# Mutating an antibody Fv against a Chlamydiota receiver domain

The starting design is an antibody Fv modelled against the cyclic-phosphate processing Receiver domain-containing protein of a Chlamydiota bacterium.

Target sequence: MRVLFLDDSTERIERAYEHFDNDDLVVAVSAPSAINELSKGAFDLVMLDHDLGGETWVESDREDCGMEVVRWIVRNLPKIGRVVVHSWNTVAAPVMVEELMKAGYDARYEFFNG

Starting heavy and light chains: VH: QVQLQESGPGLVKPSETLSLTCTVSGGSISISYDLWGWIRQPPGKGLEWIGSILASGVTNYNPSLKSRVTISVDTSKNQFSLKMNSMTAADTAVYYCARIVVGAEEVELLEKQGDENYWGQGTLVTVSS VL: QSALTQPPSVSGAPGQRVAISCTGSSANIGSRNSVHWYQQLPRTAPKLLIYGNDKRPSGVPDRFSGSQSGTSASLVITGLQPEDEADYFCQSLDDFDYAIVFGTGTKVTVL

Structure prediction before any mutation:
């Protein structure tokens, strides 16, 4: 699979490398970086964190959060197989999934632990 | 004002399934962003997180227990439940249901609502023949 | 998954200061995850004592304080009182396992 993994946690990124060791894994540590990768080509799986910069419950109107990536996806409709939101932010994550599903994507909320 | 109360059998035979229910009162699971969870404490020992669930049904489990644990929620009854298969003597513990604390922001919201209760009273589950 | 390490016990006379360490790793406390503390009185459920490293819920006296640095956290009790005799547990998130982790627990004895 070709996988985009958005997270700025070193430990979750290392877990992603272990889990996707036989896949084409692209890691992004910021919303602008993830959007850049999405604009270049299709992904089979996109995995999104919301809270970038290491805090819980980041405001969703920030330019550097998972919701900014969701807003870009909804506007531009890139080719994505499915989306998984993997965030401790239990307020933002359901909203991200809801917006993606409204746009026609196969999206779900999962706590990524292997 | 939220209260959590565990219910279920206090005695389970080896190899059988534990089934516990947490009843939430003084608040609503269905409109909550809280992470509802199960935590256990063997007698005289520390706390172990078993797993948690959101009102939507999204679950997260302790990796060491995941293969034999199922957590479910029934928002119409304002309840969430634990099933744990293949019980052994090592599973003897006090089992707590709880509102899991993740970050400061959730606590500050609950503080503004005057809500300070995070844990049930706990129920002792003994695994014995 | 590993527990956060706490000393098994600490003690002090009434009025004294005690400190409880909570040592984790880069996967939990060191990943900028908040540390929370619980007080467990004998034969009772734990109660939230400190959240977000250093914040107190309503009703918790200001003689309880918390801090976090690097991969460790600390709970300090000043003006130790007999009712502070309890078990104390830290809690954080583990980013590698995407899990909730608790400390091993510390019994505070008031002499």
């Amino acid at each position: 699979m070709r996988v985009l993994f958005l997270d700025d946690s070193t430990e979750r990124i290392e877990r992603a490398y272990e889990h996707f060791d036989n896949d084409d894994l692209v890691v992004a540590v910021s919303a602008p970086s993830a959007i850049n990768e999405l604009s270049k080509g299709a992904f089979d799986l996109v995995m999104l964190d919301h809270d970038l910069g290491g805090e819980t419950w980041v405001e969703s109107d920030r330019e550097d959060c998972g919701m900014e990536v969701v807003r870009w996806i909804v506007r531009n409709l890139p080719k994505i197989g499915r989306v998984v939101v993997h965030s401790w932010n239990t307020v933002a994550a359901p909203v991200m999934v809801e917006e993606l599903m409204k746009a026609g994507y196969d999206a779900r909320y999962e706590f990524f632990n292997g | 004002q939220v209260q959590l109360q565990e219910s279920g059998p206090g005695l389970v035979k080896p190899s059988e399934t534990l089934s516990l229910t947490c009843t939430v009162s003084g608040g609503s699971i269905s409109i909550s962003y809280d992470l509802w969870g199960w935590i256990r404490q063997p007698p005289g020992k520390g706390l172990e997180w078993i797993g948690s669930i959101l009102a939507s049904g999204v679950t997260n489990y302790n990796p060491s227990l995941k293969s034999r644990v199922t957590i479910s929620v029934d928002t119409s009854k304002n309840q969430f439940s634990l099933k744990m298969n293949s019980m052994t003597a090592a599973d003897t513990a006090v089992y707590y249901c709880a509102r899991i604390v993740v970050g400061a922001e959730e606590v500050e919201l609950l503080e503004k609502q005057g809500d300070e209760n995070y844990w049930g009273q706990g129920t002792l589950v003994t695994v014995s023949s | 998954q590993s527990a956060l390490t706490q000393p098994p016990s600490v003690s002090g006379a009434p009025g004294q200061r005690v400190a409880i360490s909570c040592t984790g790793s880069s996967a939990n406390i060191g990943s900028r995850n908040s540390v929370h503390w619980y007080q467990q009185l004998p034969r009772t459920a734990p109660k939230l004592l400190i959240y977000g490293n250093d914040k107190r819920p309503s009703g918790v006296p200001d003689r309880f304080s918390g801090s976090q640095s690097g991969t460790s956290a600390s709970l300090v009790i000043t003006g130790l009182q007999p009712e502070d005799e309890a078990d104390y547990f830290c809690q954080s998130l583990d980013d590698f396992d995407y899990a909730i982790v608790f400390g091993t627990g510390t019994k505070v004895t008031v002499l």

All structures and outcomes here are computed, and no affinity has been measured. Numbering runs sequentially along each chain, without an antibody numbering scheme.

CDR-L3 lies along a target helix, where light D95 and D97 form salt bridges with R12 and R15. Light Y98 reaches the target's H86 to W88 and F111 to N113, while light R32 pairs with target D8. CDR-H1 meets target T90 and V91, CDR-H2 covers Y109 and F111, and CDR-H3 touches W57 and W88.

Each trial is compared with the baseline, the best design so far.

## Trial 1: light S26T/R32W

Is light S26T/R32W a neutral change for predicted binding? No, it is highly detrimental.

In CDR-L1, S26 hydrogen-bonds to target E11, and R32 pairs with target D8 and rests against G54. Tryptophan cannot supply that charge pairing, but the mutant has no reliable pose, so its contacts cannot be examined. The starting design remains the baseline.

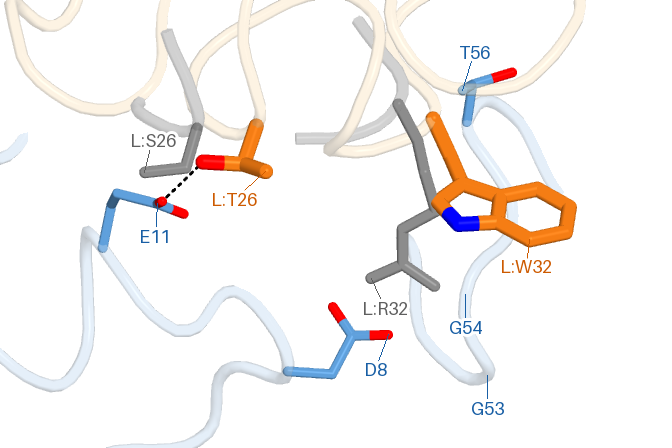
Light S26T/R32W near target D8, E11 and G54, with old side chains gray, new ones orange and target residues blue, as in all close-ups. Each close-up shows one of several predicted models, with close polar atoms joined by dashes; a bond that most other predictions lack is treated as absent in the text.

## Trial 2: heavy Y33G/light D97E

Is it true that heavy Y33G/light D97E leaves binding unaffected? No, predicted binding rises.

Heavy G33 gives up the tyrosine's contact with target V91 but keeps the backbone hydrogen bond to T90, which needs no side chain. Light E97 trades the salt bridge with target R15 for a backbone hydrogen bond to N113. These contacts do not readily explain the gain. Both mutations enter the baseline.

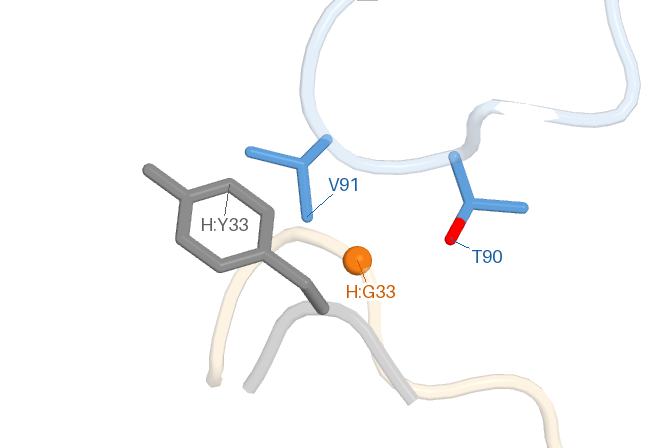
Heavy Y33G beside target T90 and V91.

## Trial 3: heavy L35R/light R32Y

Is heavy L35R/light R32Y likely to strengthen binding? No, it probably weakens it greatly.

Heavy R35 gains a hydrogen bond to the backbone of target W88, which leucine only grazed. However, light R32 had paired with target D8, bonded to the D51 backbone and lain along G54 to T56, and tyrosine merely brushes T56. Losing that network may outweigh the new bond. The pair is discarded.

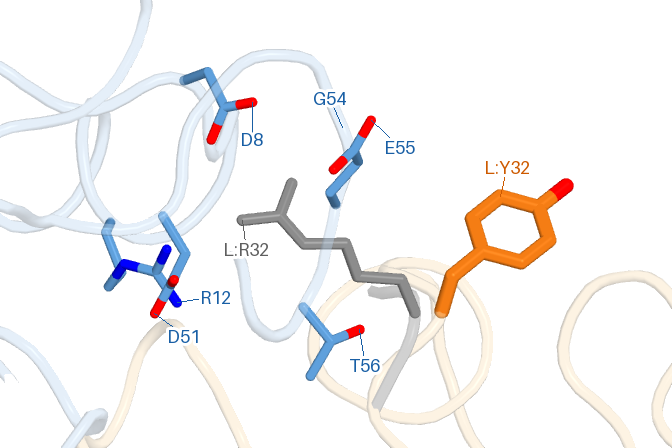
Light R32Y with target D8, D51 and G54 to T56.

## Trial 4: heavy N60L/light Y98K

Does heavy N60L/light Y98K improve, impair or maintain predicted binding? It impairs it severely.

In the baseline, heavy N60 sits against target F111, while light Y98 contacts target R12, F112 and N113 and hydrogen-bonds to H86. Lysine would replace a flat ring with a positive charge near R12, a plausible mismatch. No dependable pose emerges to check this, and neither mutation is kept.

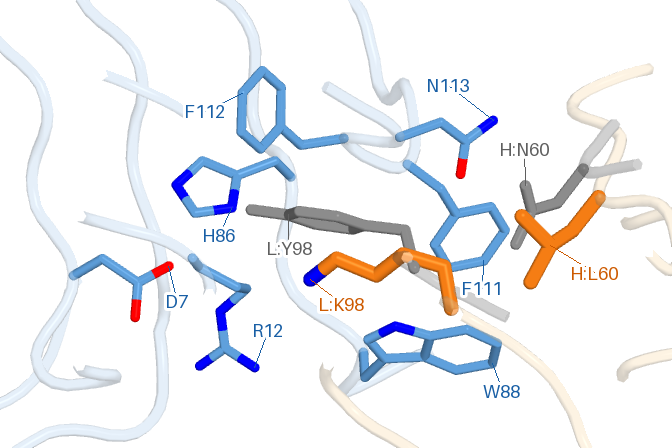
Heavy N60L/light Y98K near target R12, H86 and F111 to N113.

## Trial 5: heavy S32D/light D95Y

What would you expect from heavy S32D/light D95Y? Expect much weaker binding.

Light D95 hydrogen-bonds to target S9 and forms a salt bridge with R12. Tyrosine loses both interactions, instead making packing contacts and backbone hydrogen bonds with target R12 and W88 as the pose shifts. Heavy D32 loses serine's faint contact with target P94. The new contacts apparently cannot compensate, and the baseline stands.

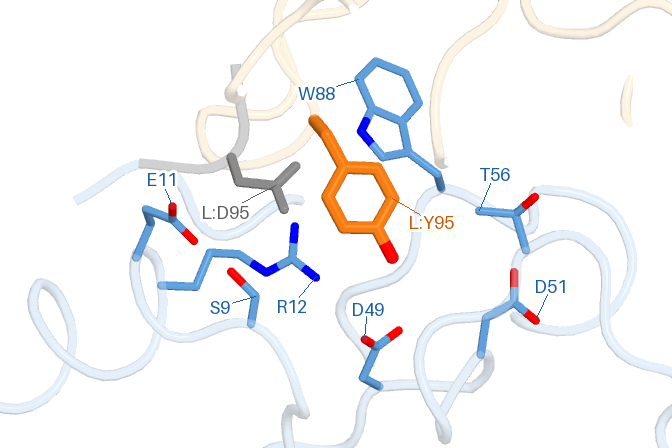
Light D95Y among target S9, R12 and W88.

## Trial 6: heavy V58E/light Y98F

Is heavy V58E/light Y98F neutral for binding? No, it is predicted to be very harmful.

Heavy V58 rests on target Y109 and F111, an aromatic surface generally better suited to a hydrocarbon than a carboxylate. Light F98 keeps a ring but has no polar side-chain atom. Either change could matter, and the mutant cannot be placed with confidence. Both are dropped.

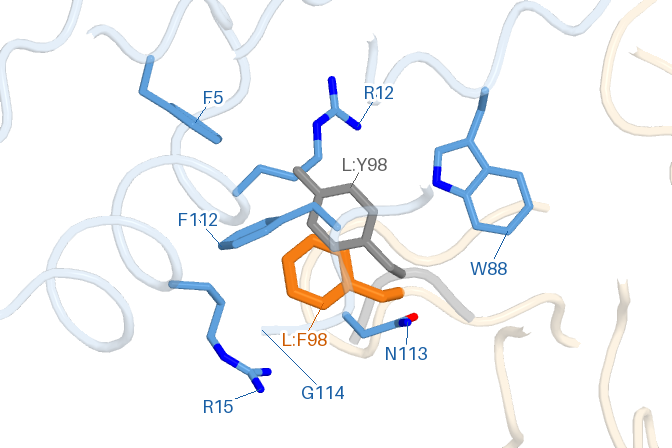
Light Y98F near target R12, W88, F112 and N113.

## Trial 7: light S31D/R32F

Would light S31D/R32F leave binding unaffected? No, predicted binding drops.

Light position 31 stays peripheral, brushing target G54 and T56 instead of E11. Light F32 lies against target D8, S9 and G54 but lacks arginine's salt bridge and hydrogen bond. The ring's contacts may partly compensate, which would fit a milder loss than in the tryptophan and tyrosine trials, though the accompanying mutations differ. The baseline is unchanged.

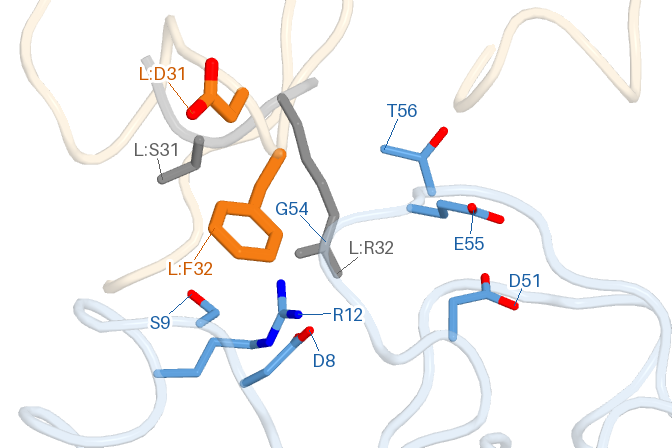
Light S31D/R32F with target D8, S9, G54 and T56.

## Trial 8: heavy G33L/N60E

Is heavy G33L/N60E likely to strengthen binding? No, the prediction is far weaker.

Heavy G33 bonds to target T90 through its backbone, and leucine may fit that site less well. Glutamate at heavy 60 would bring a charge next to the ring of target F111. Without a trustworthy pose, both explanations remain guesses. Neither mutation goes forward.

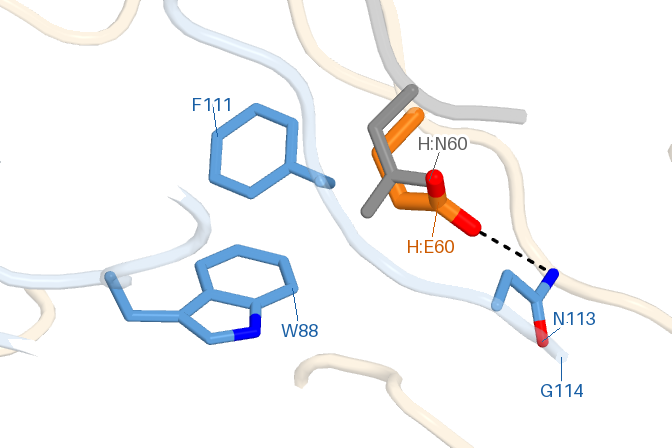
Heavy N60E near target W88, F111 and N113.

## Trial 9: heavy N60S/light L93R

Would you estimate that heavy N60S/light L93R improves, impairs or maintains binding? It likely impairs it heavily.

Heavy S60 still touches target F111, and light R93 still touches target W88. But the arginine puts a positive charge close to target R12, and light D95 loses its bond to target S9. Repulsion is a reasonable suspect, even though light E97 gains a salt bridge with target R15. The pair is set aside.

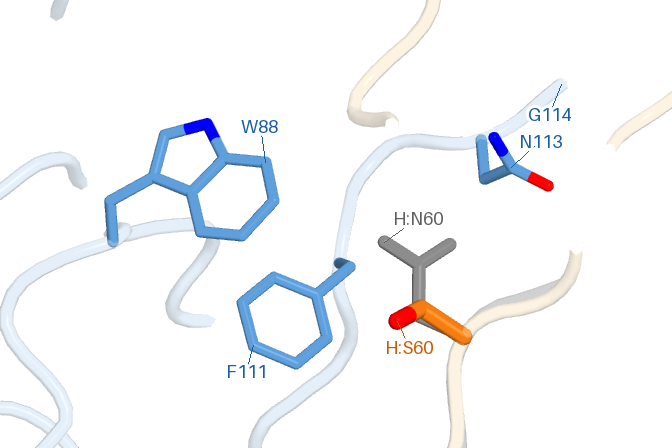
Heavy N60S beside target W88, F111 and N113.

## Trial 10: heavy G33M/light D95Q

What would you expect from heavy G33M/light D95Q? Probably much weaker binding.

Glutamine at light 95 can hydrogen-bond but cannot form aspartate's salt bridge with target R12. Methionine adds bulk at heavy 33, beside target T90, although the starting design accommodated a tyrosine there. No convincing pose is found, and the baseline stays.

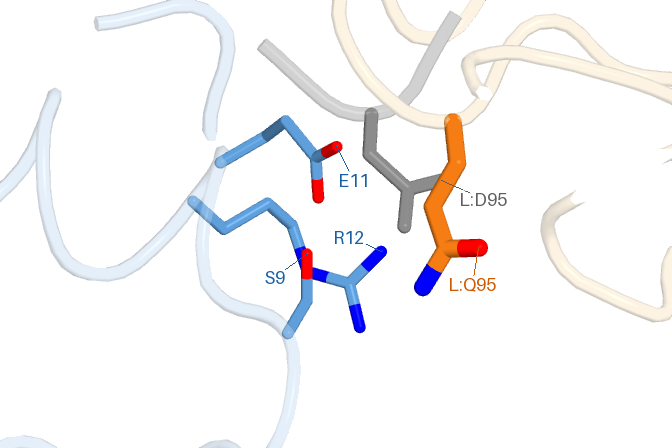
Light D95Q near target S9, E11 and R12.

## Trial 11: heavy E106S/light S31H

Is heavy E106S/light S31H a neutral change? No, it is strongly detrimental to predicted binding.

Heavy E106 lies against target W57, which the shorter serine scarcely reaches. Light H31 skims target G54 instead of E11. Elsewhere, light Y98 loses its bond to target H86 and gains contact with W88. These modest changes do not fully explain so large a fall. Both mutations are rejected.

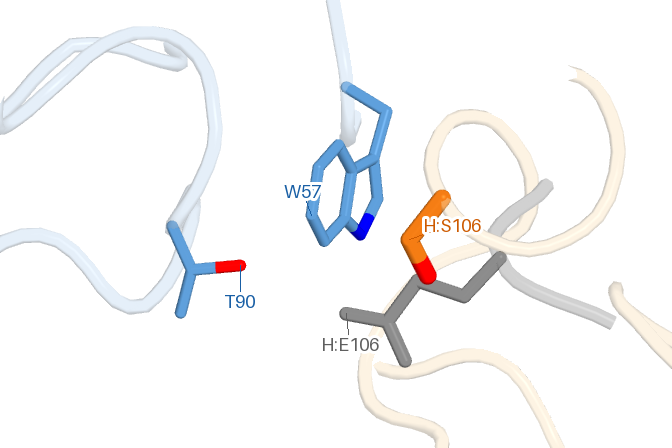
Heavy E106S with target W57 and T90.

## Trial 12: light D95E/F96M

Is it true that light D95E/F96M leaves binding unaffected? No, expected binding falls sharply.

Light F96 spreads across target E11, E14, R15 and E18, a helix face that flexible methionine may cover less well. Light E95 retains the negative charge near target R12 but adds a carbon of length. The modelled pose is too uncertain to show which matters, and the baseline holds.

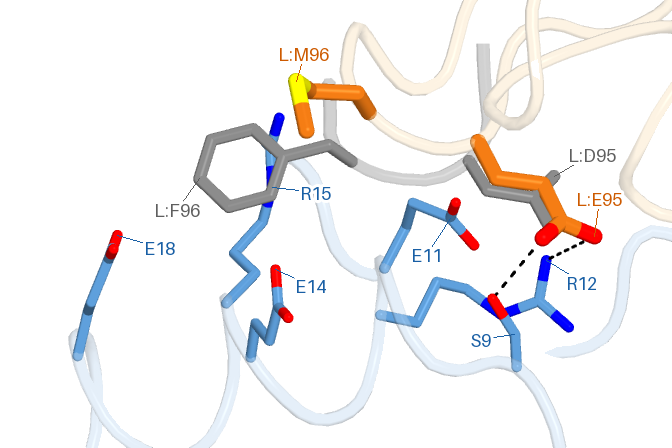
Light D95E/F96M near target S9, R12, E14, R15 and E18.

## Trial 13: light D95W/E97L

Is light D95W/E97L likely to strengthen binding? No, it probably weakens it by a wide margin.

Both acids of this CDR-L3 stretch become hydrophobic near target R12 and R15. Light D95 had paired with R12, while light E97 had bonded to target N113 through its backbone. Lost charge complementarity is a plausible cause, though no reliable pose confirms it. The pair is not retained.

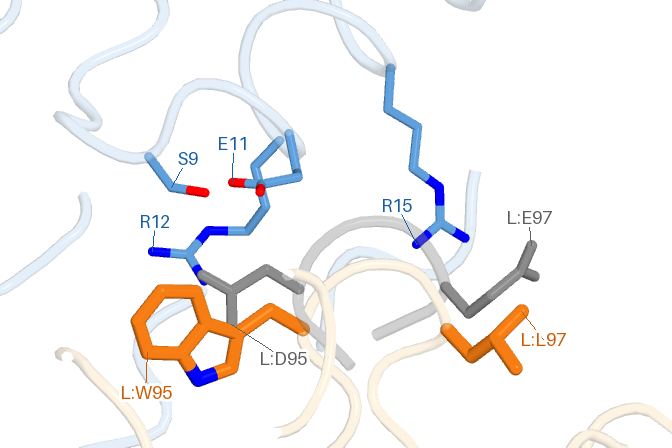
Light D95W/E97L near target S9, R12 and R15.

## Trial 14: heavy S32L/V107L

Does heavy S32L/V107L improve, impair or maintain binding? It likely improves it.

Heavy S32 hardly reaches target P94, whereas leucine settles against both V91 and P94, a nonpolar patch that suits it. Heavy 107 has no consistent target contact as either residue. The contacts point toward L32, although it is not tested alone. Hydrogen bonds from heavy K66 and light E97 to target N113 disappear, yet both mutations join the baseline.

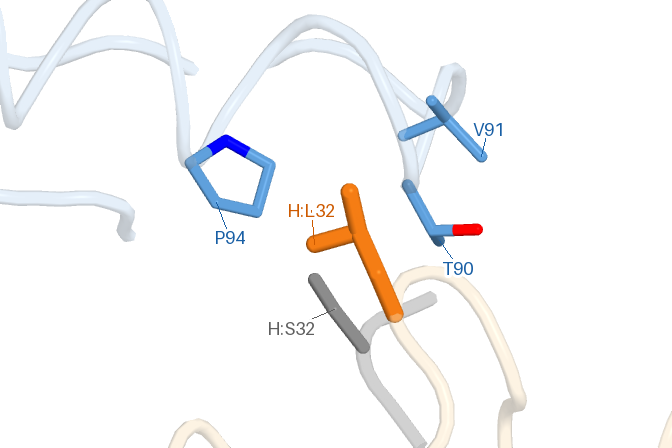
Heavy S32L beside target T90, V91 and P94.

## Trial 15: heavy E105D/light D95E

What would you expect from heavy E105D/light D95E? Expect far weaker binding.

Heavy D105 keeps glutamate's contact with target W57. Light E95 keeps the salt bridge with target R12 but loses the hydrogen bond to S9. This suggests that charge alone is insufficient and that aspartate's shorter reach lets it serve both partners. The baseline is kept.

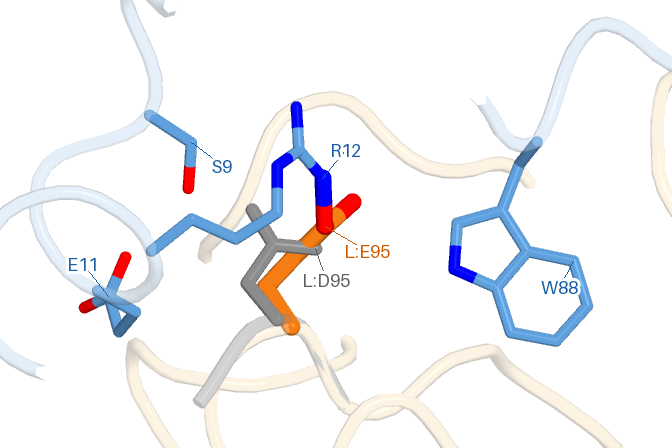
Light D95E with target S9, R12 and W88.

## Trial 16: light S34Y/Y98H

Is light S34Y/Y98H neutral for predicted binding? No, it is beneficial.

Light Y34 reaches target T56, where serine had no lasting contact. Light H98 stays against target R12 and F112, gives up the R15 contact and H86 bond, and bonds to N113 through its backbone. Nearby, heavy N60 gains contact with target W88 and heavy P63 with N113. The smaller ring may let these neighbours settle closer, but the two mutations' effects cannot be separated. Both are carried forward.

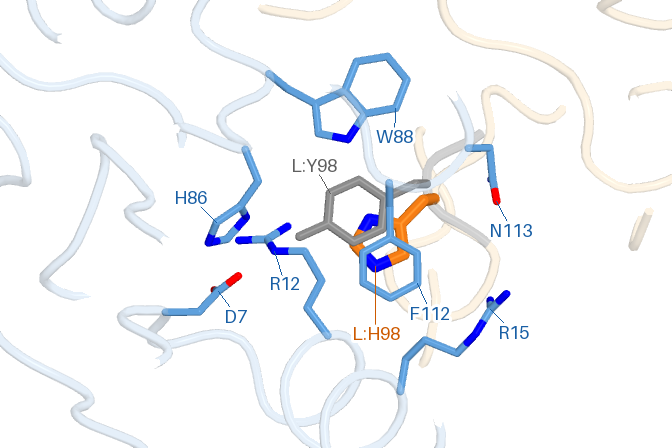
Light Y98H among target R12, H86, F112 and N113.

## The final design

The best design overall combines heavy S32L/Y33G/V107L with light S34Y/D97E/Y98H. It has a confidently modelled interface and is predicted to bind far better than the start.

Final heavy and light chains: VH: QVQLQESGPGLVKPSETLSLTCTVSGGSISILGDLWGWIRQPPGKGLEWIGSILASGVTNYNPSLKSRVTISVDTSKNQFSLKMNSMTAADTAVYYCARIVVGAEELELLEKQGDENYWGQGTLVTVSS VL: QSALTQPPSVSGAPGQRVAISCTGSSANIGSRNYVHWYQQLPRTAPKLLIYGNDKRPSGVPDRFSGSQSGTSASLVITGLQPEDEADYFCQSLDDFEHAIVFGTGTKVTVL

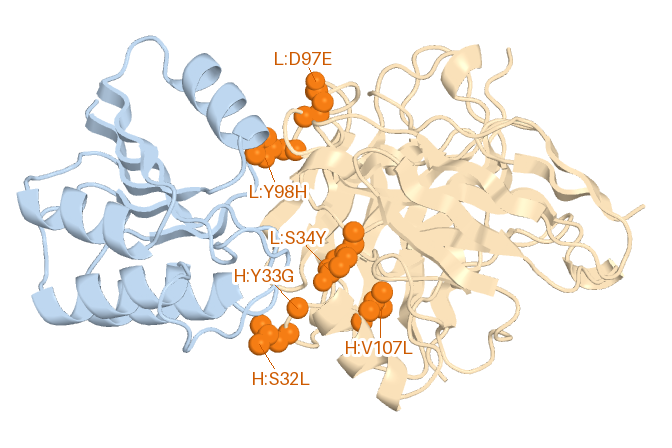
The whole final complex, with the target pale blue, the binder pale orange and side chains that differ from the start as orange spheres.

## What this target wants

Because every trial pairs two mutations, preferences at single positions are inferences. The most consistent is for aspartate at light 95, engaging both target S9 and R12. Every replacement, even glutamate, comes with much weaker predicted binding.

The predictions also favor keeping arginine at light 32 beside the target's G54 loop, and phenylalanine at light 96 across the helix. At light 98, they favor a ring with a polar atom, histidine or tyrosine, against target R12 and F112. The bond to target H86 appears dispensable.

On the heavy chain, the favored design places leucine at 32 against target P94, with glycine at 33 bonding to T90. Heavy L54 and V58 provide nonpolar cover for target Y109 and F111, and heavy N60 is best left in place. Heavy V102 and light L93 and I100 surround target W88, while light Y34 adds contact with target T56.

The predictions argue against aromatic replacements at light 32, positive charge at light 93 or 98 near target R12, and acids at heavy 58 or 60 against the target's aromatic rings.